Scientist: A lone tryptophan sits among the strands of this site on a calcium-binding protein from Novosphingobium.

The target is: MAIIDGSSIGDILSGSSADDEILSGQGNDTVHGAGGNDIIQGGANSDNLYGDEGDDRLWGQGSPDKLRGGEGNDTLNGGGGDDRLYGGAGDDYIFGGADNDVLFGDDPNDPTISGADIFVFDKDDGSDKVFDFEQGIDKVQLLEGDGYSIAFSGDNTILTYGGTSVLLYDVLLTDADILVA

The starting minibinder is: AGIITLEEAREIIEKARRLGSYKFTSPTGKEFELRYFPESNFYVLKYKGLKFLIPDDPRQARELQRIINA

Predicted structure:
């Protein structure tokens, strides 16, 4: 296990095939975990985080970030800012966080086999969009109470939850798709 | 004096798992709540409106320790 620290400017960082911890710092950083089960923090400013292979944990923190889990069972936390999160292959936890996020169960650049993903939402998480939700396989987990509503617009679902609005494309959710606290 | 140990982080996780939710105060006075979601198999650590999702896997105690001590 290595600990890798970036600088206060935009960096390009790469881990090893081992389990690494990468803190990229300030600046618009690009980080690859490579192989292994990695922990990656983007820090301040807008970052591009790639878990690559293994079961990775990616945390964008503040500002708009792009997070790509890659292969394996990944955990993606966008944090604040308008983030883009791609679970990729495997069973992923996808938590956009505050502000307006765009969430994908799969990766549109490599739409291979996506596993059973869990899209996590809290109250006051802004207006989010979800693509590639696989009904019967994926779930929505709401973190607080059970006050939600489901409406349909064409082939899409609008999920409303305590000041949070989620537009799920090309899926008509039922209560069976939603896990409550 | 001001940080939690890995063993203390494990004890916090075990309490949250057993009780469903566990509120605690760090050695520096920060107030946290750790909640367990058994169906989704993860924890959420809450601090002043911030939320950290921690999967239930062998790295959970080290990750909790890092967040609390930060």
């Amino acid at each position: 296990m290595a600990i890798i620290d970036g600088s206060s400017i935009g960096d390009i960082l790469s881990g090893s095939s081992a389990d690494d911890e990468i803190l990229s710092g300030q600046g618009n950083d690009t980080v690859h975990g490579a192989g292994g089960n990695d922990i990656i923090q983007g820090g301040a400013n807008s970052d591009n985080l790639y878990g690559d292979e293994g079961d990775d944990r990616l945390w964008g923190q503040g500002s708009p970030d792009k997070l790509r889990g890659g292969e394996g069972n990944d955990t993606l936390n966008g944090g604040g800012g308008d983030d883009r999160l791609y679970g990729g292959a495997g069973d992923d936890y996808i938590f956009g966080g505050a502000d307006n996020d765009v969430l994908f169960g799969d990766d549109p650049n490599d739409p291979t086999i996506s596993g059973a993903d869990i899209f996590v939402f809290d109250k006051d998480d802004g207006s989010d969009k979800v693509f590639d939700f696989e009904q019967g396989i994926d779930k929505v987990q709401l973190l607080e109470g059970d006050g939600y509503s489901i409406a349909f617009s064409g082939d899409n679902t609008i999920l409303t939850y305590g000041g949070t609005s989620v537009l799920l494309y090309d899926v008509l959710l039922t209560d069976a798709d939603i896990l409550v606290a | 004096a001001g940080i939690i140990t890995l063993e203390e982080a494990r004890e916090i996780i075990e309490k949250a798992r057993r009780l469903g939710s566990y509120k605690f105060t760090s050695p520096t006075g920060k107030e946290f709540e750790l909640r367990y979601f058994p169906e989704s198999n993860f924890y959420v650590l809450k601090y002043k409106g911030l939320k950290f999702l921690i999967p239930d896997d062998p790295r959970q105690a080290r990750e909790l320790q890092r967040i609390i001590n930060a």

Colleague: Every structure and shift in binding here is computed, not measured. Changed residues are always the binder's, and the residues they touch are the target's.

Scientist: The first trial puts tyrosine in place of Phe42, Phe52 and Arg59, and aspartate in place of Glu63. Phe42 rests on the target's Tyr93, Val120, Gln141 and Leu143, Phe52 on Trp59, and the other two on Arg57. Does this disrupt association?

Colleague: Yes, predicted association suffers. No reliable pose emerges, so contacts cannot say why.

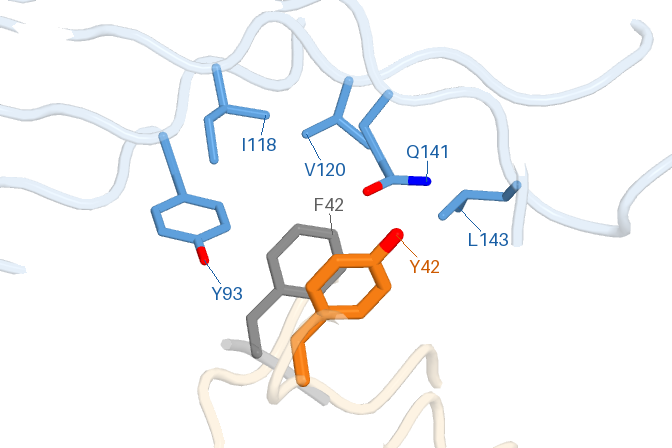
Tyrosine replaces Phe42 near target Tyr93 and Val120, with the old side chain gray, the new orange and the target blue. These views use one predicted model apiece and draw its polar contacts as dashes; some don't hold up in repeat predictions, and the text doesn't count them.

Scientist: Assume tyrosine in place of Phe37, which touches Gln141, Leu143 and Ala181, and leucine in place of Arg59, beside target Asn37 and Arg57. Is binding predicted to drop?

Colleague: No, it's predicted to rise, and both changes carry forward. Tyr37 hydrogen-bonds to Leu143's backbone. Leu59 still meets Asn37 and Arg57, perhaps relieving repulsion between two arginines, though neither change is isolated.

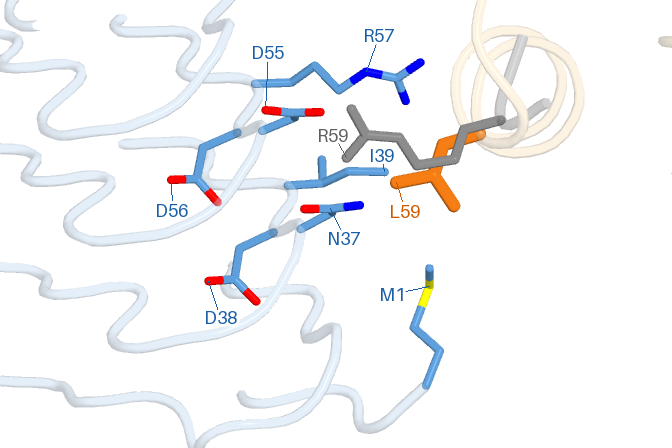
Leucine replaces Arg59 near target Asn37 and Arg57.

Scientist: Next come asparagine in place of Asp56 and glutamine in place of Ala70, loop residues without lasting contacts. True or false: this would outperform the running best.

Colleague: True, as modelled, and both stay. Gln70 only grazes Trp59, while binder Lys46 and Lys51 gain salt bridges to Asp122 and Asp125 respectively. Removing a negative charge may suit this acidic target.

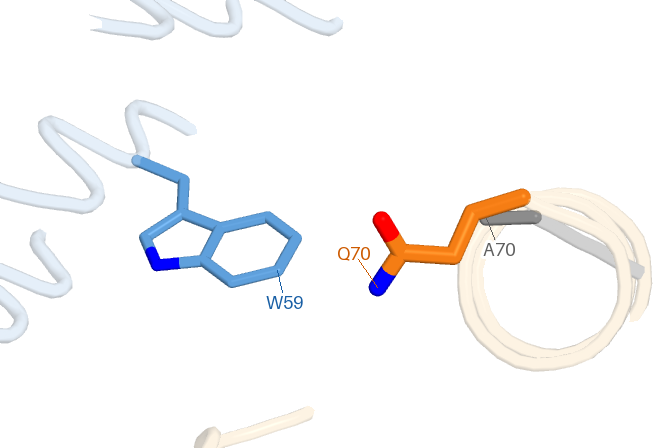
Glutamine replaces Ala70 near target Trp59.

Scientist: Take phenylalanine in place of Tyr37, on Leu143; isoleucine in place of Leu53, on Tyr93, Phe95 and Val120; and leucine in place of Arg66, salt-bridged to Glu21. Where does that stand?

Colleague: Ahead in predicted binding, making it the running best. Phe37 regains Ala181, Ile53 adds Thr75, and Leu66 lies against Glu21 and Ile39. Beta-branched isoleucine suits a strand, and broader nonpolar packing may help, but the credit belongs to the set.

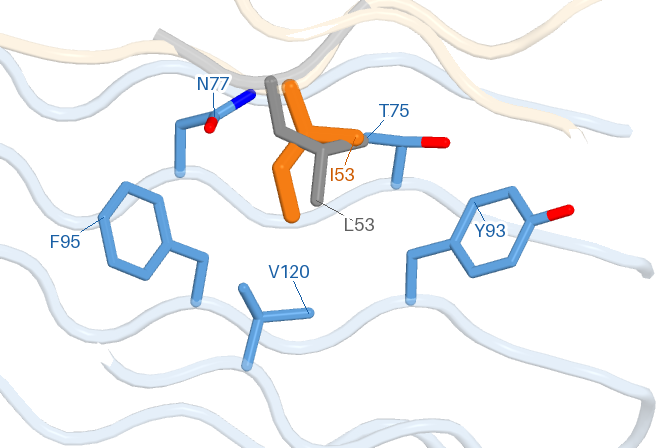
Isoleucine replaces Leu53 near target Thr75, Tyr93 and Phe95.

Scientist: Binder Lys51 pairs with Asp122 and Glu144, and Arg62 now pairs with Glu21. Does histidine in place of Lys51, with lysine in place of Arg62, disrupt association?

Colleague: Yes, modelled association weakens. Lys62 keeps its salt bridge, but His51 trades two for a hydrogen bond to Asp122. That acidic patch probably prefers a full positive charge.

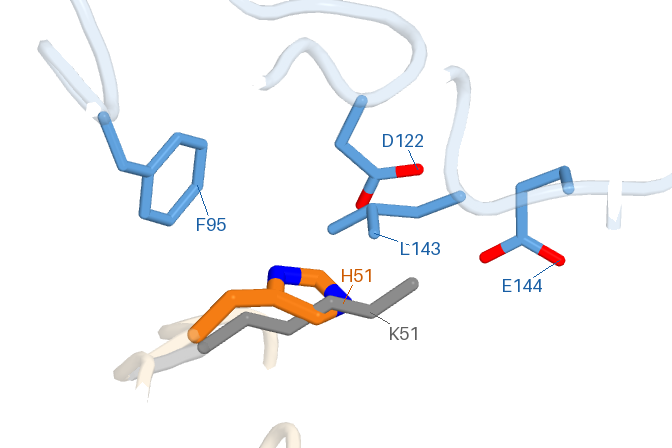
Histidine replaces Lys51 near target Asp122 and Glu144.

Scientist: Assume lysine in place of Arg17, phenylalanine in place of Tyr43 and asparagine in place of Gln60. None of the originals consistently touches the target. Is binding predicted to drop?

Colleague: No, it's predicted to stay about level, so the running best stands. The replacements also lack stable contacts, which may explain the tolerance.

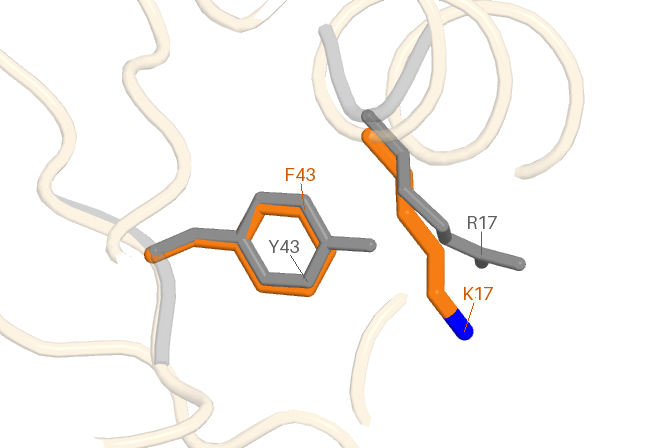
Lysine replaces Arg17 and phenylalanine replaces Tyr43, with no target residue nearby.

Scientist: Consider isoleucine in place of Phe42, which spans Tyr93, Val120, Gln141 and Leu143, and alanine in place of Gln70, now hydrogen-bonded to Gln41. True or false: this would bind better.

Colleague: False, it's expected to underperform badly. Ile42 reaches only Tyr93, Ala70 loses its bond, and binder Asn41 loses its backbone bond to Tyr93. A branched side chain probably cannot cover the surface that a flat ring does.

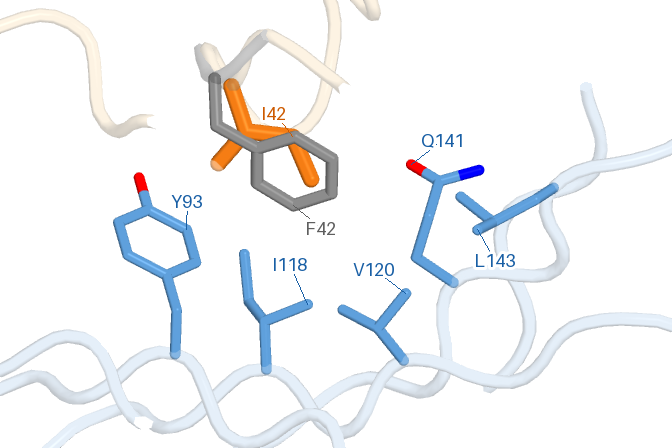
Isoleucine replaces Phe42 near target Tyr93, Val120 and Leu143.

Scientist: Binder Asp57 and Glu63 both form salt bridges with target Arg57, and Glu63 also touches Ile39. Where does glutamate in place of Asp57, with aspartate in place of Glu63, stand?

Colleague: Far behind, by prediction. Both bridges survive, but the longer Glu57 approaches the target's negative Asp55, and the shorter Asp63 loses Ile39. Reach seems to matter even when charge is preserved.

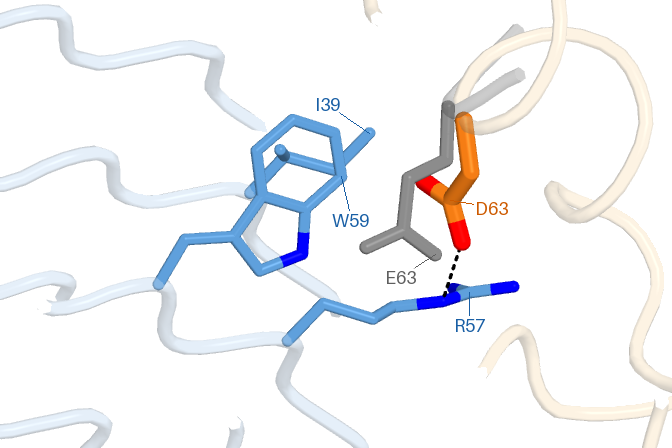
Aspartate replaces Glu63 near target Ile39 and Arg57.

Scientist: Now take asparagine in place of Ser40, bonded to Tyr93 and Gln141; tyrosine in place of Leu59, on Asn37 and Arg57; valine in place of Arg62, paired with Glu21; and histidine in place of Gln70, bonded to Gln41. Is association disrupted?

Colleague: Yes, severely, in the prediction. The binder's placement is too uncertain to single out a cause.

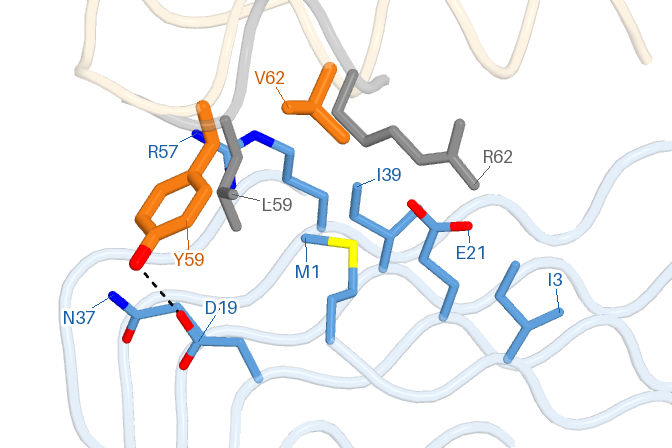
Tyrosine replaces Leu59 and valine replaces Arg62 near target Glu21, Asn37 and Arg57.

Scientist: Assume asparagine in place of Arg62 and glutamine in place of Glu63, the helix residues paired with Glu21 and Arg57. Is binding predicted to drop?

Colleague: No, it's predicted to hold roughly level, and neither is kept. Both salt bridges go, but Gln63 still leans on Arg57, and binder Leu59 and Leu66 pick up Met1 and Leu23. Either those bridges contribute little or the new packing compensates.

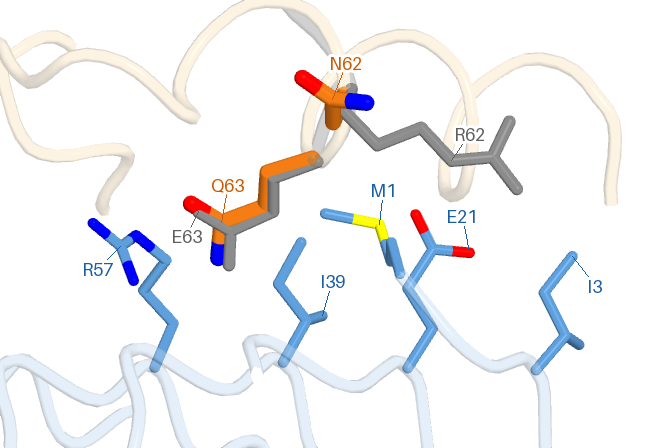
Asparagine replaces Arg62 and glutamine replaces Glu63 near target Glu21 and Arg57.

Scientist: Next is leucine in place of Pro55, seated on Arg57, Thr75 and Tyr93, with alanine in place of Leu59, on Asn37 and Arg57. True or false: this would beat the running best.

Colleague: False, its computed binding is much poorer, with no dependable pose. Proline's compact shape or Leu59's packing may be missed, but that is conjecture.

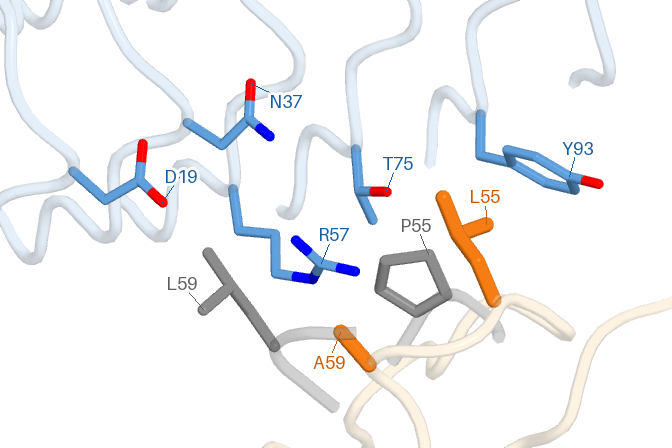
Leucine replaces Pro55 and alanine replaces Leu59 near target Arg57, Thr75 and Tyr93.

Scientist: What about glutamine in place of that same Pro55, with methionine in place of Glu63, which touches Ile39 and Arg57? Where does that stand?

Colleague: Far behind in modelled binding. Gln55 hydrogen-bonds to Arg57, Thr75 and Asn73's backbone, while Met63 keeps the packing without the salt bridge. Losing that bridge is tolerated in the Gln63 variant, so suspicion falls on losing proline's rigid fit.

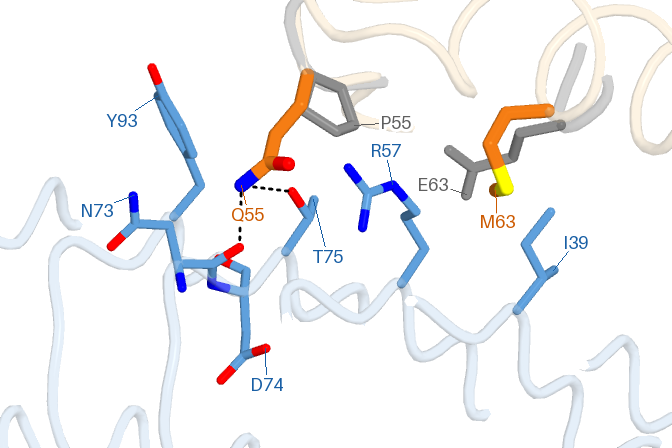
Glutamine replaces Pro55 and methionine replaces Glu63 near target Ile39, Arg57 and Thr75.

Scientist: Take glycine in place of Asn41, whose backbone bonds to Tyr93, and tyrosine in place of Lys51, paired with Asp122 and Glu144. Does this disrupt association?

Colleague: Yes, predicted association falls sharply. Gly41 keeps the backbone bond, and Tyr51 hydrogen-bonds to Glu144 but forms no salt bridge. As with histidine, the missing charge is a likely cause, though glycine may also loosen the strand.

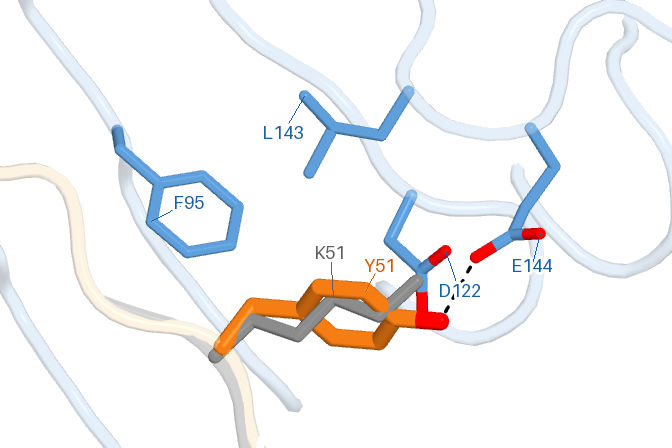
Tyrosine replaces Lys51 near target Phe95, Asp122 and Glu144.

Scientist: Assume histidine in place of Phe37, on Gln141, Leu143 and Ala181; lysine in place of Glu39, on Leu179; serine in place of Leu66, on Glu21 and Ile39; and alanine in place of Gln70, bonded to Gln41. Is binding predicted to drop?

Colleague: Yes, it's predicted to drop steeply. His37 retains only Leu143, and Ala70 loses contact. Lys39 bonds to Val180's backbone and Ser66 to Glu21 and Gln41, but these polar contacts apparently cannot replace the lost packing.

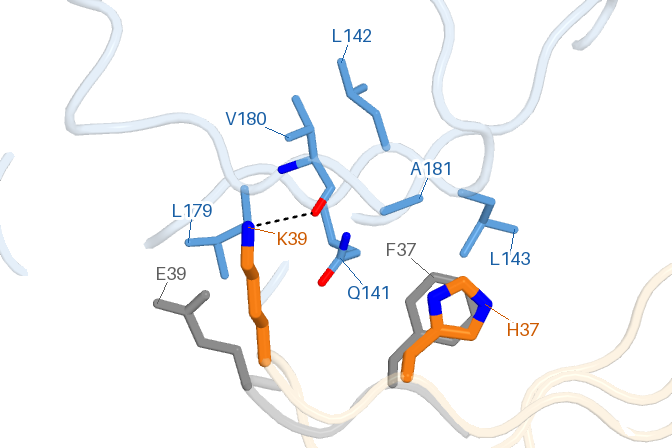
Histidine replaces Phe37 and lysine replaces Glu39 near target Leu143, Leu179 and Val180.

Scientist: Consider lysine in place of Gly2 and Arg17, histidine in place of Ile3, and asparagine in place of Gln60, all positions without persistent contacts. True or false: this would outperform the running best.

Colleague: True, by prediction, and all four carry forward. None settles against the target, so contacts don't explain it. Added positive charge might attract the acidic target from a distance.

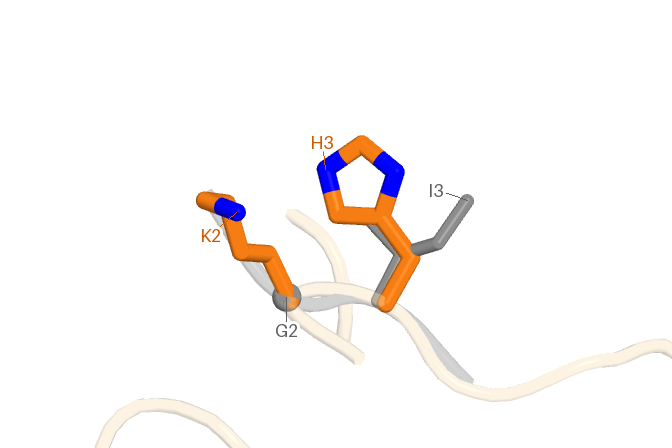
Lysine replaces Gly2 and histidine replaces Ile3, with no target residue nearby.

Scientist: Take tyrosine in place of Phe52, on Trp59 and Asn77, and isoleucine in place of Glu63, on Ile39 and Arg57. Where does that stand?

Colleague: Behind in predicted binding. Tyr52 leaves Trp59 and merely brushes Asn77, while Ile63 gains Trp59 but loses the salt bridge. Neighbouring binder helix residues also shed contacts, suggesting a disturbed fit around the tryptophan.

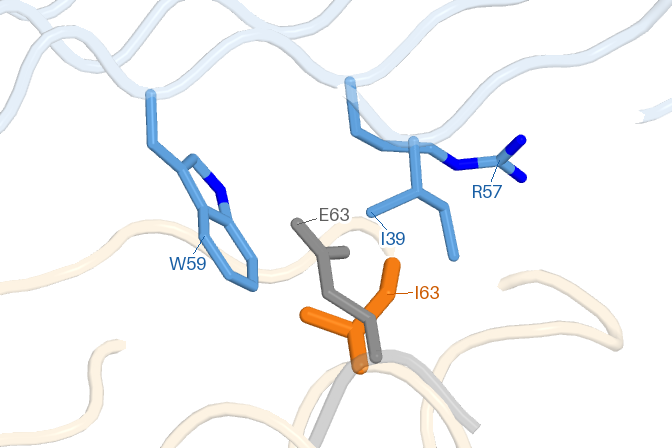
Isoleucine replaces Glu63 near target Ile39, Arg57 and Trp59.

Scientist: Which design is best overall?

Colleague: The one carrying Lys2, His3, Lys17, Ile53, Asn56, Leu59, Asn60, Leu66 and Gln70, which is predicted to bind far better than the start.

Its sequence is: AKHITLEEAREIIEKAKRLGSYKFTSPTGKEFELRYFPESNFYVLKYKGLKFIIPNDPLNARELQLIINQ

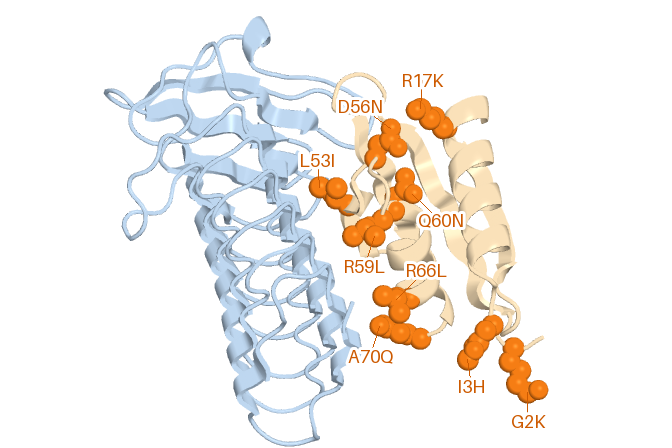
The final complex shows the target pale blue, the binder pale orange and side chains differing from the start as orange spheres.

Scientist: So what does this target want from a binder?

Colleague: The predictions favor nonpolar strand residues covering the target's strands. Binder Phe37 and Phe42 lie around Leu143, Phe52 on Trp59, Ile53 on Phe95 and Val120, and compact Pro55 against Thr75 and Tyr93. On the binder's helix, leucines at 59 and 66 accompany predicted gains over arginines.

They also favor well-placed charges: binder Lys51 beside Asp122 and Glu144, and the short Asp57 beside target Arg57. The salt bridges from binder positions 62 and 63 look more negotiable.

Because the changes come in groups, individual preferences remain inferences. Still, the predictions argue against replacing those phenylalanines with smaller side chains, adding hydroxyls at 42 or 52, giving up Pro55, neutralizing Lys51, or trading nonpolar packing for hydrogen bonds.